User: Which surface does this antibody Fv cover on its target, a helix-turn-helix DNA binding domain protein from unclassified Caudoviricetes?

Target: MSTSHMDMSGQILAALRRKAEAMTVGEVVDAVHRASGIRWHRSSVERALRRMVAGGMVDAVRQEAGSPRFEVTQ

Starting binder: VH: QVQLQQSGAELVKPGASVKLSCTPSGFDITKYLMQWVKQRPEQGLEWIGRILPQVGVTKYDPKFQGKATITADTSSNTAYLQLSSLTSEDTAVYYCASLELSYYSDDYKIYWGQGTTVTVSS VL: DIEMTQSPSSLGVSVGEKVTMSCKSSQNLLVFDDADNALAWYQQKPGQSPKLLIYWSSTRDSGVPDRFTGTGSGTDFTLTISSVKAEDLAVYYCQQFLAVPLTFGAGTKLELK

In silico complex, binder last:
């Protein structure tokens, strides 16, 4: 059974799949907001991304400067 | 608890190829990111690469490009590591390690096989 | 590639002793704020597969005794065993999981005196 937690995580994954390029946390928040009308707290999105990185669904993309970026595991 | 069953030990000659297998017990391989790790005698762990069996995409450490080929067969629920053009440097224990795919759990669910010993002997 | 450097290569200890071992990465492993470093610690006993002890630099895996503690952030990490038991004889590896290829340190071998 889905929960609101699962719904946010699914929205994040969908947003990452739609973009051809890796996104920052802020870009993910914005992309999910545009697609769903819901602006999740940044910290909630970060926590979900951490789970997805640990869970093999998302890769972190190291940046020399600036915020880390995230993309669906290739 | 997930268990990964690896194929038996291999004694092979230089120049040959070998194909190792790794099968999750009772669980669908498409639920995992399957990884392979090499350990030479009395040496450390080397990550070889991974496959996402759900879609068949792979990533390799560049050091193993051309040496290792990772595949998965979802119908037999098995991941494979093929090693080609074997030399004494390939004598090692080869582990498979599976990461359970998840996007809503805080757990880091990684499981290791028992390892397969490959001995390359002239 | 992200290089992982462990020290010391081996360490002799007595049962009950506190031990620490170091892991340094060539690149910053911080994914989010200070607490979220993409670093794991593994224990490997003779003849056995590696066993996950700690992930996200400081989170103990289920069933790992609380005598094992991971600390550090960025590029410098430490594994501490507060009171060594005989069953802790093993090689300990750190591993980064920030970027492909994933990489391990060379290991710290823990031996009883």
């Amino acid at each position: 059974m889905s929960t609101s937690h699962m719904d946010m995580s699914g929205q994040i994954l969908a947003a990452l799949r739609r973009k051809a390029e890796a996104m920052t946390v802020g870009e993910v928040v914005d992309a999910v907001h545009r697609a769903s009308g819901i602006r999740w707290h940044r910290s909630s999105v970060e926590r979900a991304l951490r789970r997805m990185v640990a869970g093999g669904m998302v890769d972190a993309v190291r940046q020399e400067a600036g915020s880390p970026r995230f993309e669906v595991t290739q | 608890q997930v268990q990964l069953q690896q194929s038996g030990a291999e004694l092979v000659k230089p120049g040959a190829s070998v194909k190792l297998s790794c099968t999750p017990s009772g669980f669908d391989i498409t639920k995992y990111l399957m990884q392979w790790v090499k350990q030479r005698p009395e040496q450390g762990l080397e990550w070889i690469g991974r496959i996402l069996p759900q879609v068949g995409v792979t990533k390799y450490d560049p050091k193993f490009q051309g040496k290792a080929t990772i595949t998965a067969d979802t119908s037999s629920n098995t991941a494979y590591l093929q090693l080609s053009s074997l030399t004494s440097e390939d004598t090692a224990v080869y582990y498979c390690a599976s990461l359970e795919l998840s996007y809503y759990s805080d757990d880091y669910k990684i499981y290791w096989g028992q390892g397969t010993t490959v001995t390359v002997s002239s | 590639d992200i290089e992982m450097t462990q020290s010391p290569s081996s360490l002799g200890v007595s049962v009950g002793e506190k031990v620490t071992m170091s892991c340094k990465s060539s690149q910053n492993l911080l994914v989010f704020d200070d607490a979220d470093n993409a670093l794991a610690w593994y224990q490997q006993k003779p003849g056995q597969s590696p066993k996950l002890l700690i992930y996200w630099s400081s989170t103990r895996d289920s069933g790992v005794p609380d005598r094992f503690t991971g600390t550090g952030s960025g590029t410098d990490f430490t594994l501490t065993i507060s009171s060594v038991k005989a069953e802790d004889l093993a090689v300990y590896y750190c591993q980064q999981f920030l970027a492909v290829p994933l990489t391990f340190g060379a290991g710290t071998k823990l031996e009883l005196k």

Reply: It covers the target helix carrying E46, R50 and A54, the following loop at G56 and M57, and nearby strand residues D59 and F70. All structures and binding changes here are computational predictions, not observations. Binder residues are marked heavy or light, and numbering runs sequentially along each chain.

User: Heavy Y104 only grazes target R51. Would you expect heavy Y104→T to destabilise the complex?

Reply: No, predicted stability stays about the same. Threonine also grazes R51, suggesting that the ring adds little here. The starting design remains the reference, the best so far, on which each candidate is built.

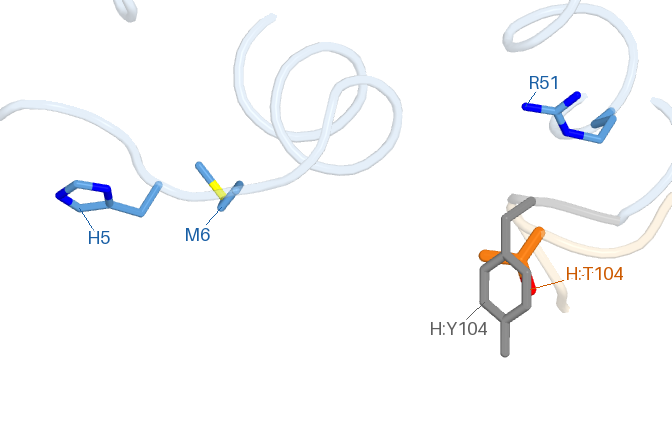
Heavy Y104→T, with the old side chain gray, the new one orange, and target H5, M6 and R51 blue. Each close-up shows one of several predicted models, with close polar atoms joined by dashes; some don't hold up in repeat predictions, and the text doesn't count them.

User: Heavy Y108 rests on target A54. True or false: heavy Y108→N changes binding very little.

Reply: False; predicted binding deteriorates. No reliable pose emerges, but a small polar amide probably cannot cover alanine's methyl group as the ring does.

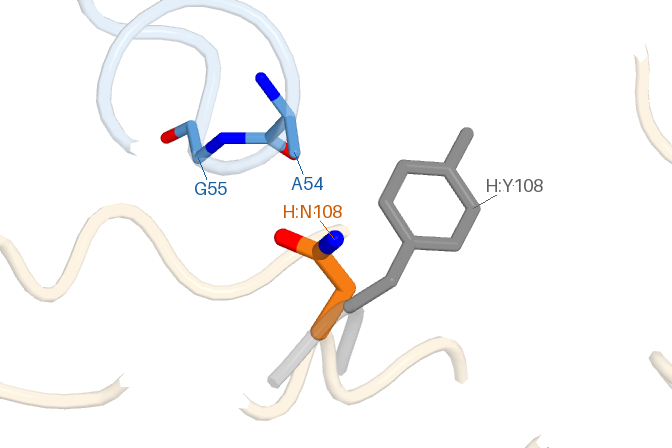
Heavy Y108→N, overlaid on the reference pose, near target A54 and G55.

User: Heavy L99 lies against target G56, and heavy S105 brushes R51. Does heavy L99→T/S105→Y make a weaker binder?

Reply: Yes, it is predicted to be weaker, and its placement is uncertain. Threonine may cover the loop less well, or tyrosine may crowd R51; the two effects cannot be separated.

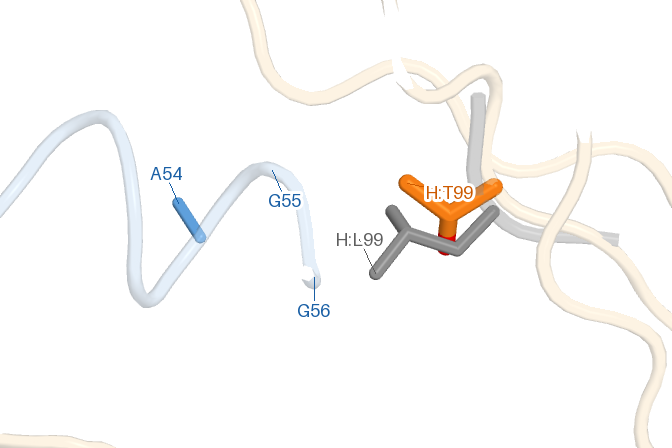
Heavy L99→T, overlaid on the reference pose, near target A54, G55 and G56.

User: Light W56 covers target R50, V53 and A54. Is heavy L99→K/light W56→I, which also alters that G56 contact, a poorer binder than the reference?

Reply: Yes, a poorer one in the predictions, with no dependable pose. Burying a lysine charge and losing tryptophan's broad face are both plausible costs.

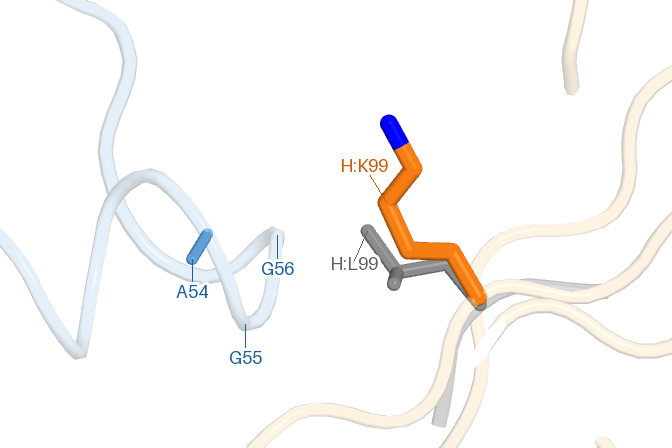
Heavy L99→K, overlaid on the reference pose, near target A54, G55 and G56.

User: Light V31 touches target F70. What does light V31→L do to affinity?

Reply: It raises predicted affinity greatly, and this candidate becomes the reference. Leucine keeps F70 and also reaches R50, although light Q27 loses target R62 and light W56 loses V53. The longer nonpolar side chain probably fills the space between helix and strand better.

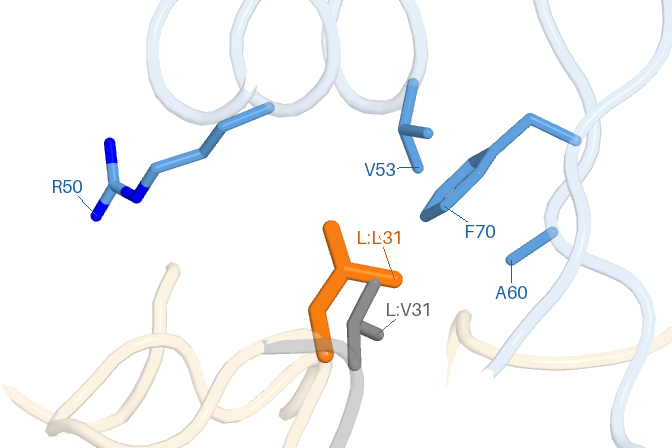
Light V31→L among target R50, V53, A60 and F70.

User: Heavy L33 sits against target T73. Would you expect heavy L33→H to destabilise the complex?

Reply: Yes, the complex is predicted to be less stable. Histidine hydrogen-bonds to the target G56 backbone, but the T73 contact goes, as does heavy R50's hydrogen bond to the Q74 backbone. The new bond may not repay those losses and the burial of a polar ring.

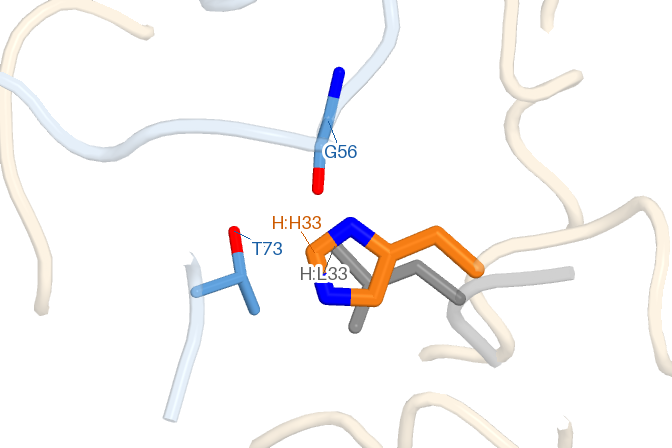
Heavy L33→H beside target G56 and T73.

User: Light L31 now meets target R50 and F70. True or false: light L31→I changes binding very little.

Reply: False; computed binding worsens. Isoleucine keeps F70 but touches V53 instead of R50. Like valine, it branches next to the backbone, so leucine's shape seems to matter beyond its greasiness.

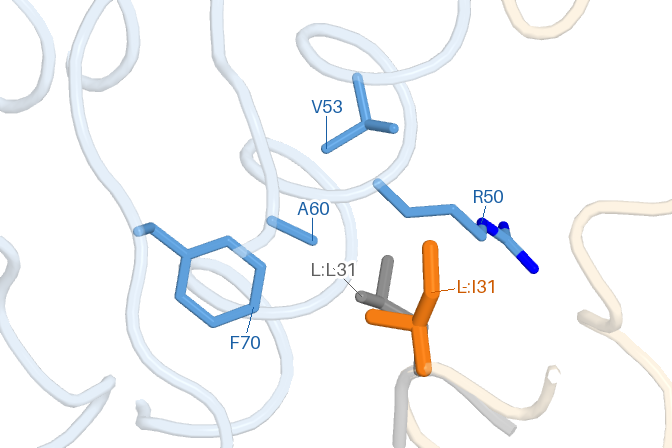
Light L31→I among target R50, V53, A60 and F70.

User: Heavy V55 has no lasting target contact, while heavy Y103 touches target S9, M52 and M57, with a backbone hydrogen bond to S9. Does heavy V55→L/Y103→L weaken binding?

Reply: No, predicted binding is in fact stronger, and both substitutions join the reference. Heavy L103 nestles against target L13, M52 and M57, heavy Y104 picks up S9, and heavy L55 still makes no consistent contact. Leucine's fit to that nonpolar patch is a plausible explanation, though neither substitution is tested alone.

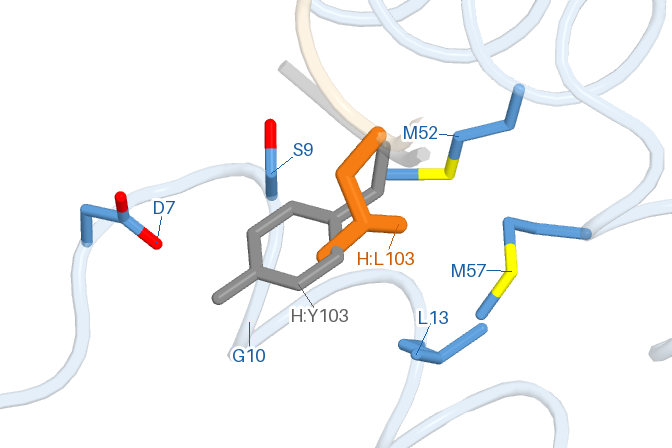
Heavy Y103→L near target S9, L13, M52 and M57.

User: Heavy L52 skims target T73, and light L31 leans on F70. Is heavy L52→F/light L31→N a poorer binder than the reference?

Reply: Yes, it is predicted to be far poorer. The binder sits differently, with heavy F52 on target L13 and M57 and light N31 lacking a stable partner. Losing the nonpolar contact with F70, adding a bulky ring, or both may cause the shift.

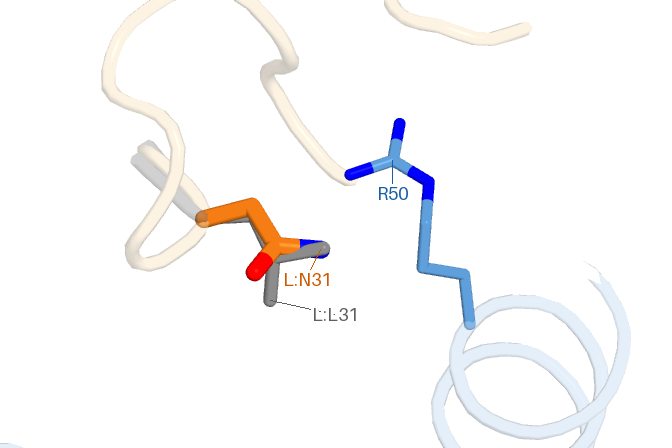
Light L31→N near target R50, with the reference binder overlaid on the candidate's pose.

User: Heavy L101 covers target G56 and M57, and light L98 just reaches A60. What does heavy L101→G/light L98→V do to affinity?

Reply: It sharply reduces predicted affinity. Glycine makes no lasting contact, neighbouring heavy S102 loses its backbone hydrogen bond with target G55, and light V98 only grazes A60 and R62. Glycine may both leave a gap and loosen the binder's loop, though valine could contribute to the loss.

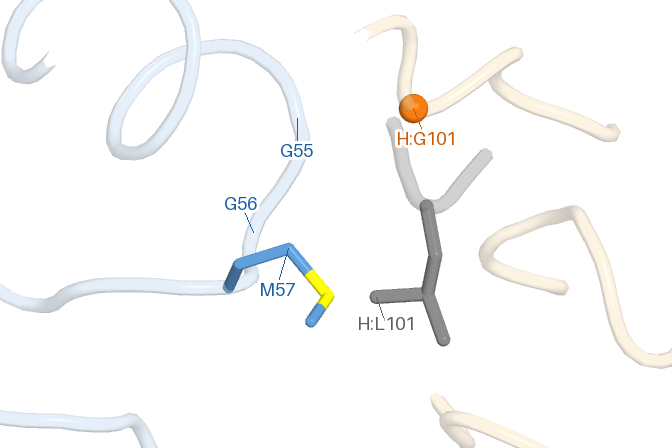
Heavy L101→G beside target G55, G56 and M57.

User: Light F32 lies among target V25, E46, L49 and F70. Would you expect heavy L101→E/light F32→I, again replacing the leucine on G56 and M57, to destabilise the complex?

Reply: Yes, the predicted destabilisation is large. Without a trustworthy pose the reasons are tentative: glutamate brings charge to a nonpolar contact, and isoleucine may not span the surface that the ring covers.

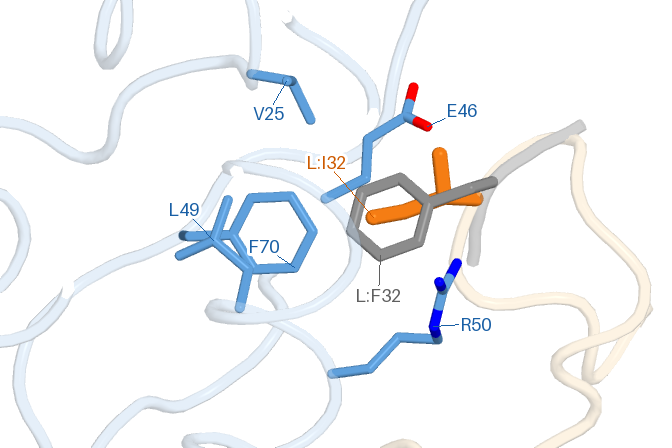
Light F32→I with target V25, E46, L49, R50 and F70.

User: Heavy R50 forms a salt bridge with target D59, and heavy L103 contacts L13, M52 and M57. True or false: heavy R50→E/L103→V changes binding very little.

Reply: False; modelled binding deteriorates badly, and the binder cannot be placed reliably. Glutamate would probably repel D59, while valine may fall short of the nonpolar patch.

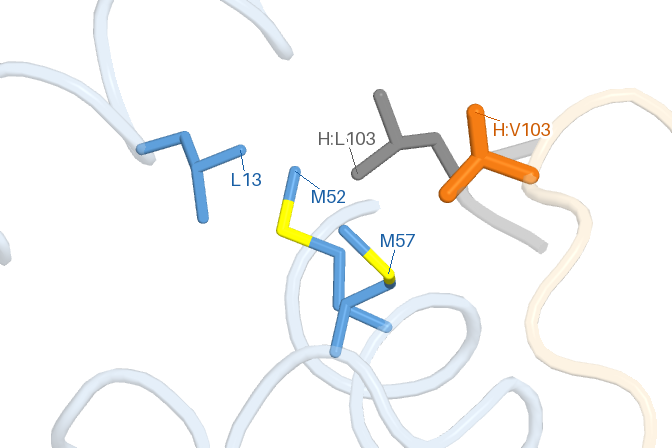
Heavy L103→V, overlaid on the reference pose, near target L13, M52 and M57.

User: Heavy V57 touches target Q74, and light L30 has no regular partner. Does heavy V57→T/light L30→S make a weaker binder?

Reply: No, a stronger one is predicted, and it becomes the reference. Threonine keeps Q74, heavy L52 now meets Q74 too, and serine brushes target P68. A hydroxyl may suit the polar glutamine, or shedding an unused leucine may help, but the contacts do not settle which.

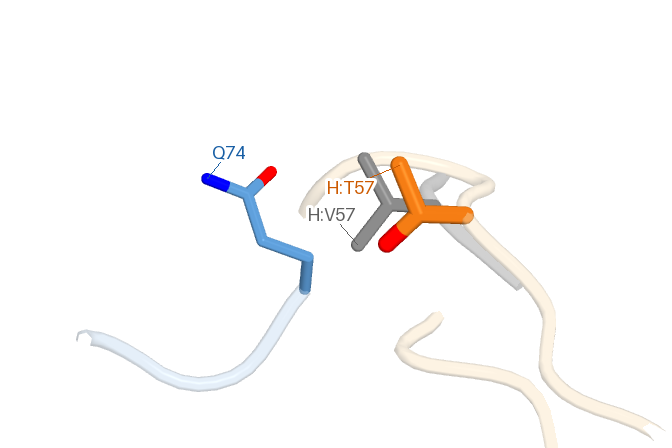
Heavy V57→T beside target Q74.

User: Heavy L101 still lies over target G56 and M57. Is heavy L101→V alone a poorer binder than the reference?

Reply: Yes, it is computed to be poorer. Valine keeps M57 but loses G56, and heavy L103 slips off target L13. Leucine's reach appears to matter along this loop.

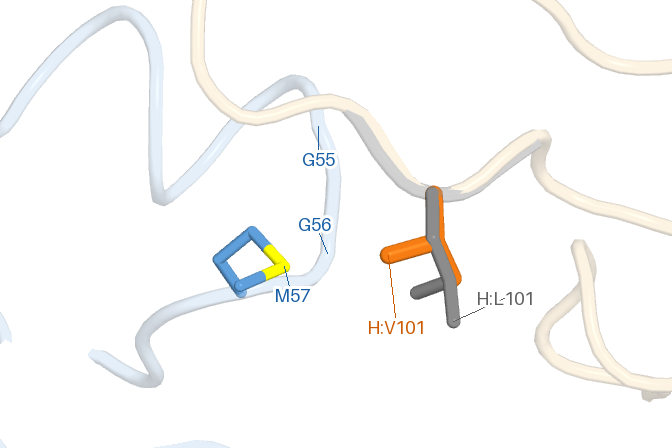
Heavy L101→V beside target G55, G56 and M57.

User: Heavy Y32 makes no persistent target contact, and heavy S105 grazes target R51. What does heavy Y32→A/S105→T do to affinity?

Reply: It lowers predicted affinity. Alanine likewise has no partner and threonine still grazes R51, while heavy D106 even gains a salt bridge with target R50. The contacts do not explain the decline.

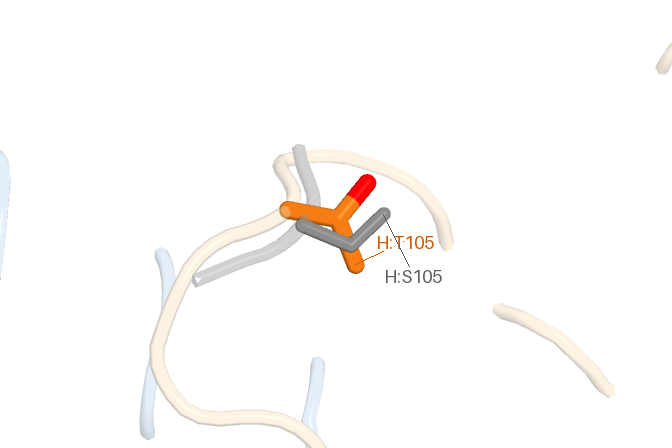
Heavy S105→T, with no target residue close enough to draw.

User: Which design is best overall?

Reply: The one carrying heavy V55→L/V57→T/Y103→L and light L30→S/V31→L. It is predicted to bind far better than the start, with a confidently modelled interface.

Its sequence: VH: QVQLQQSGAELVKPGASVKLSCTPSGFDITKYLMQWVKQRPEQGLEWIGRILPQLGTTKYDPKFQGKATITADTSSNTAYLQLSSLTSEDTAVYYCASLELSLYSDDYKIYWGQGTTVTVSS VL: DIEMTQSPSSLGVSVGEKVTMSCKSSQNLSLFDDADNALAWYQQKPGQSPKLLIYWSSTRDSGVPDRFTGTGSGTDFTLTISSVKAEDLAVYYCQQFLAVPLTFGAGTKLELK

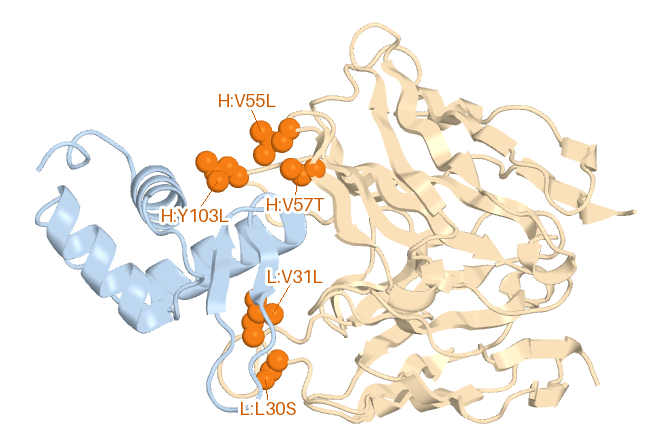
The final complex, with the target pale blue, the binder pale orange, and side chains that differ from the start as orange spheres.

User: What does this target want from a binder?

Reply: The predictions favour well-shaped nonpolar side chains: leucine at light 31 against target F70, at heavy 101 over G56 and M57, and probably at heavy 103 against L13, M52 and M57. They also favour heavy Y108's ring on target A54.

Paired substitutions give less direct support for keeping aromatic light F32 and W56 along the helix, heavy L99 by the loop, and positive heavy R50 opposite target D59. Small hydroxyl side chains at heavy 57 and light 30 are favoured as a pair.

The predictions argue against shortening the central leucines or moving their branch point, putting polar or charged groups on nonpolar contacts, and placing a negative charge opposite D59.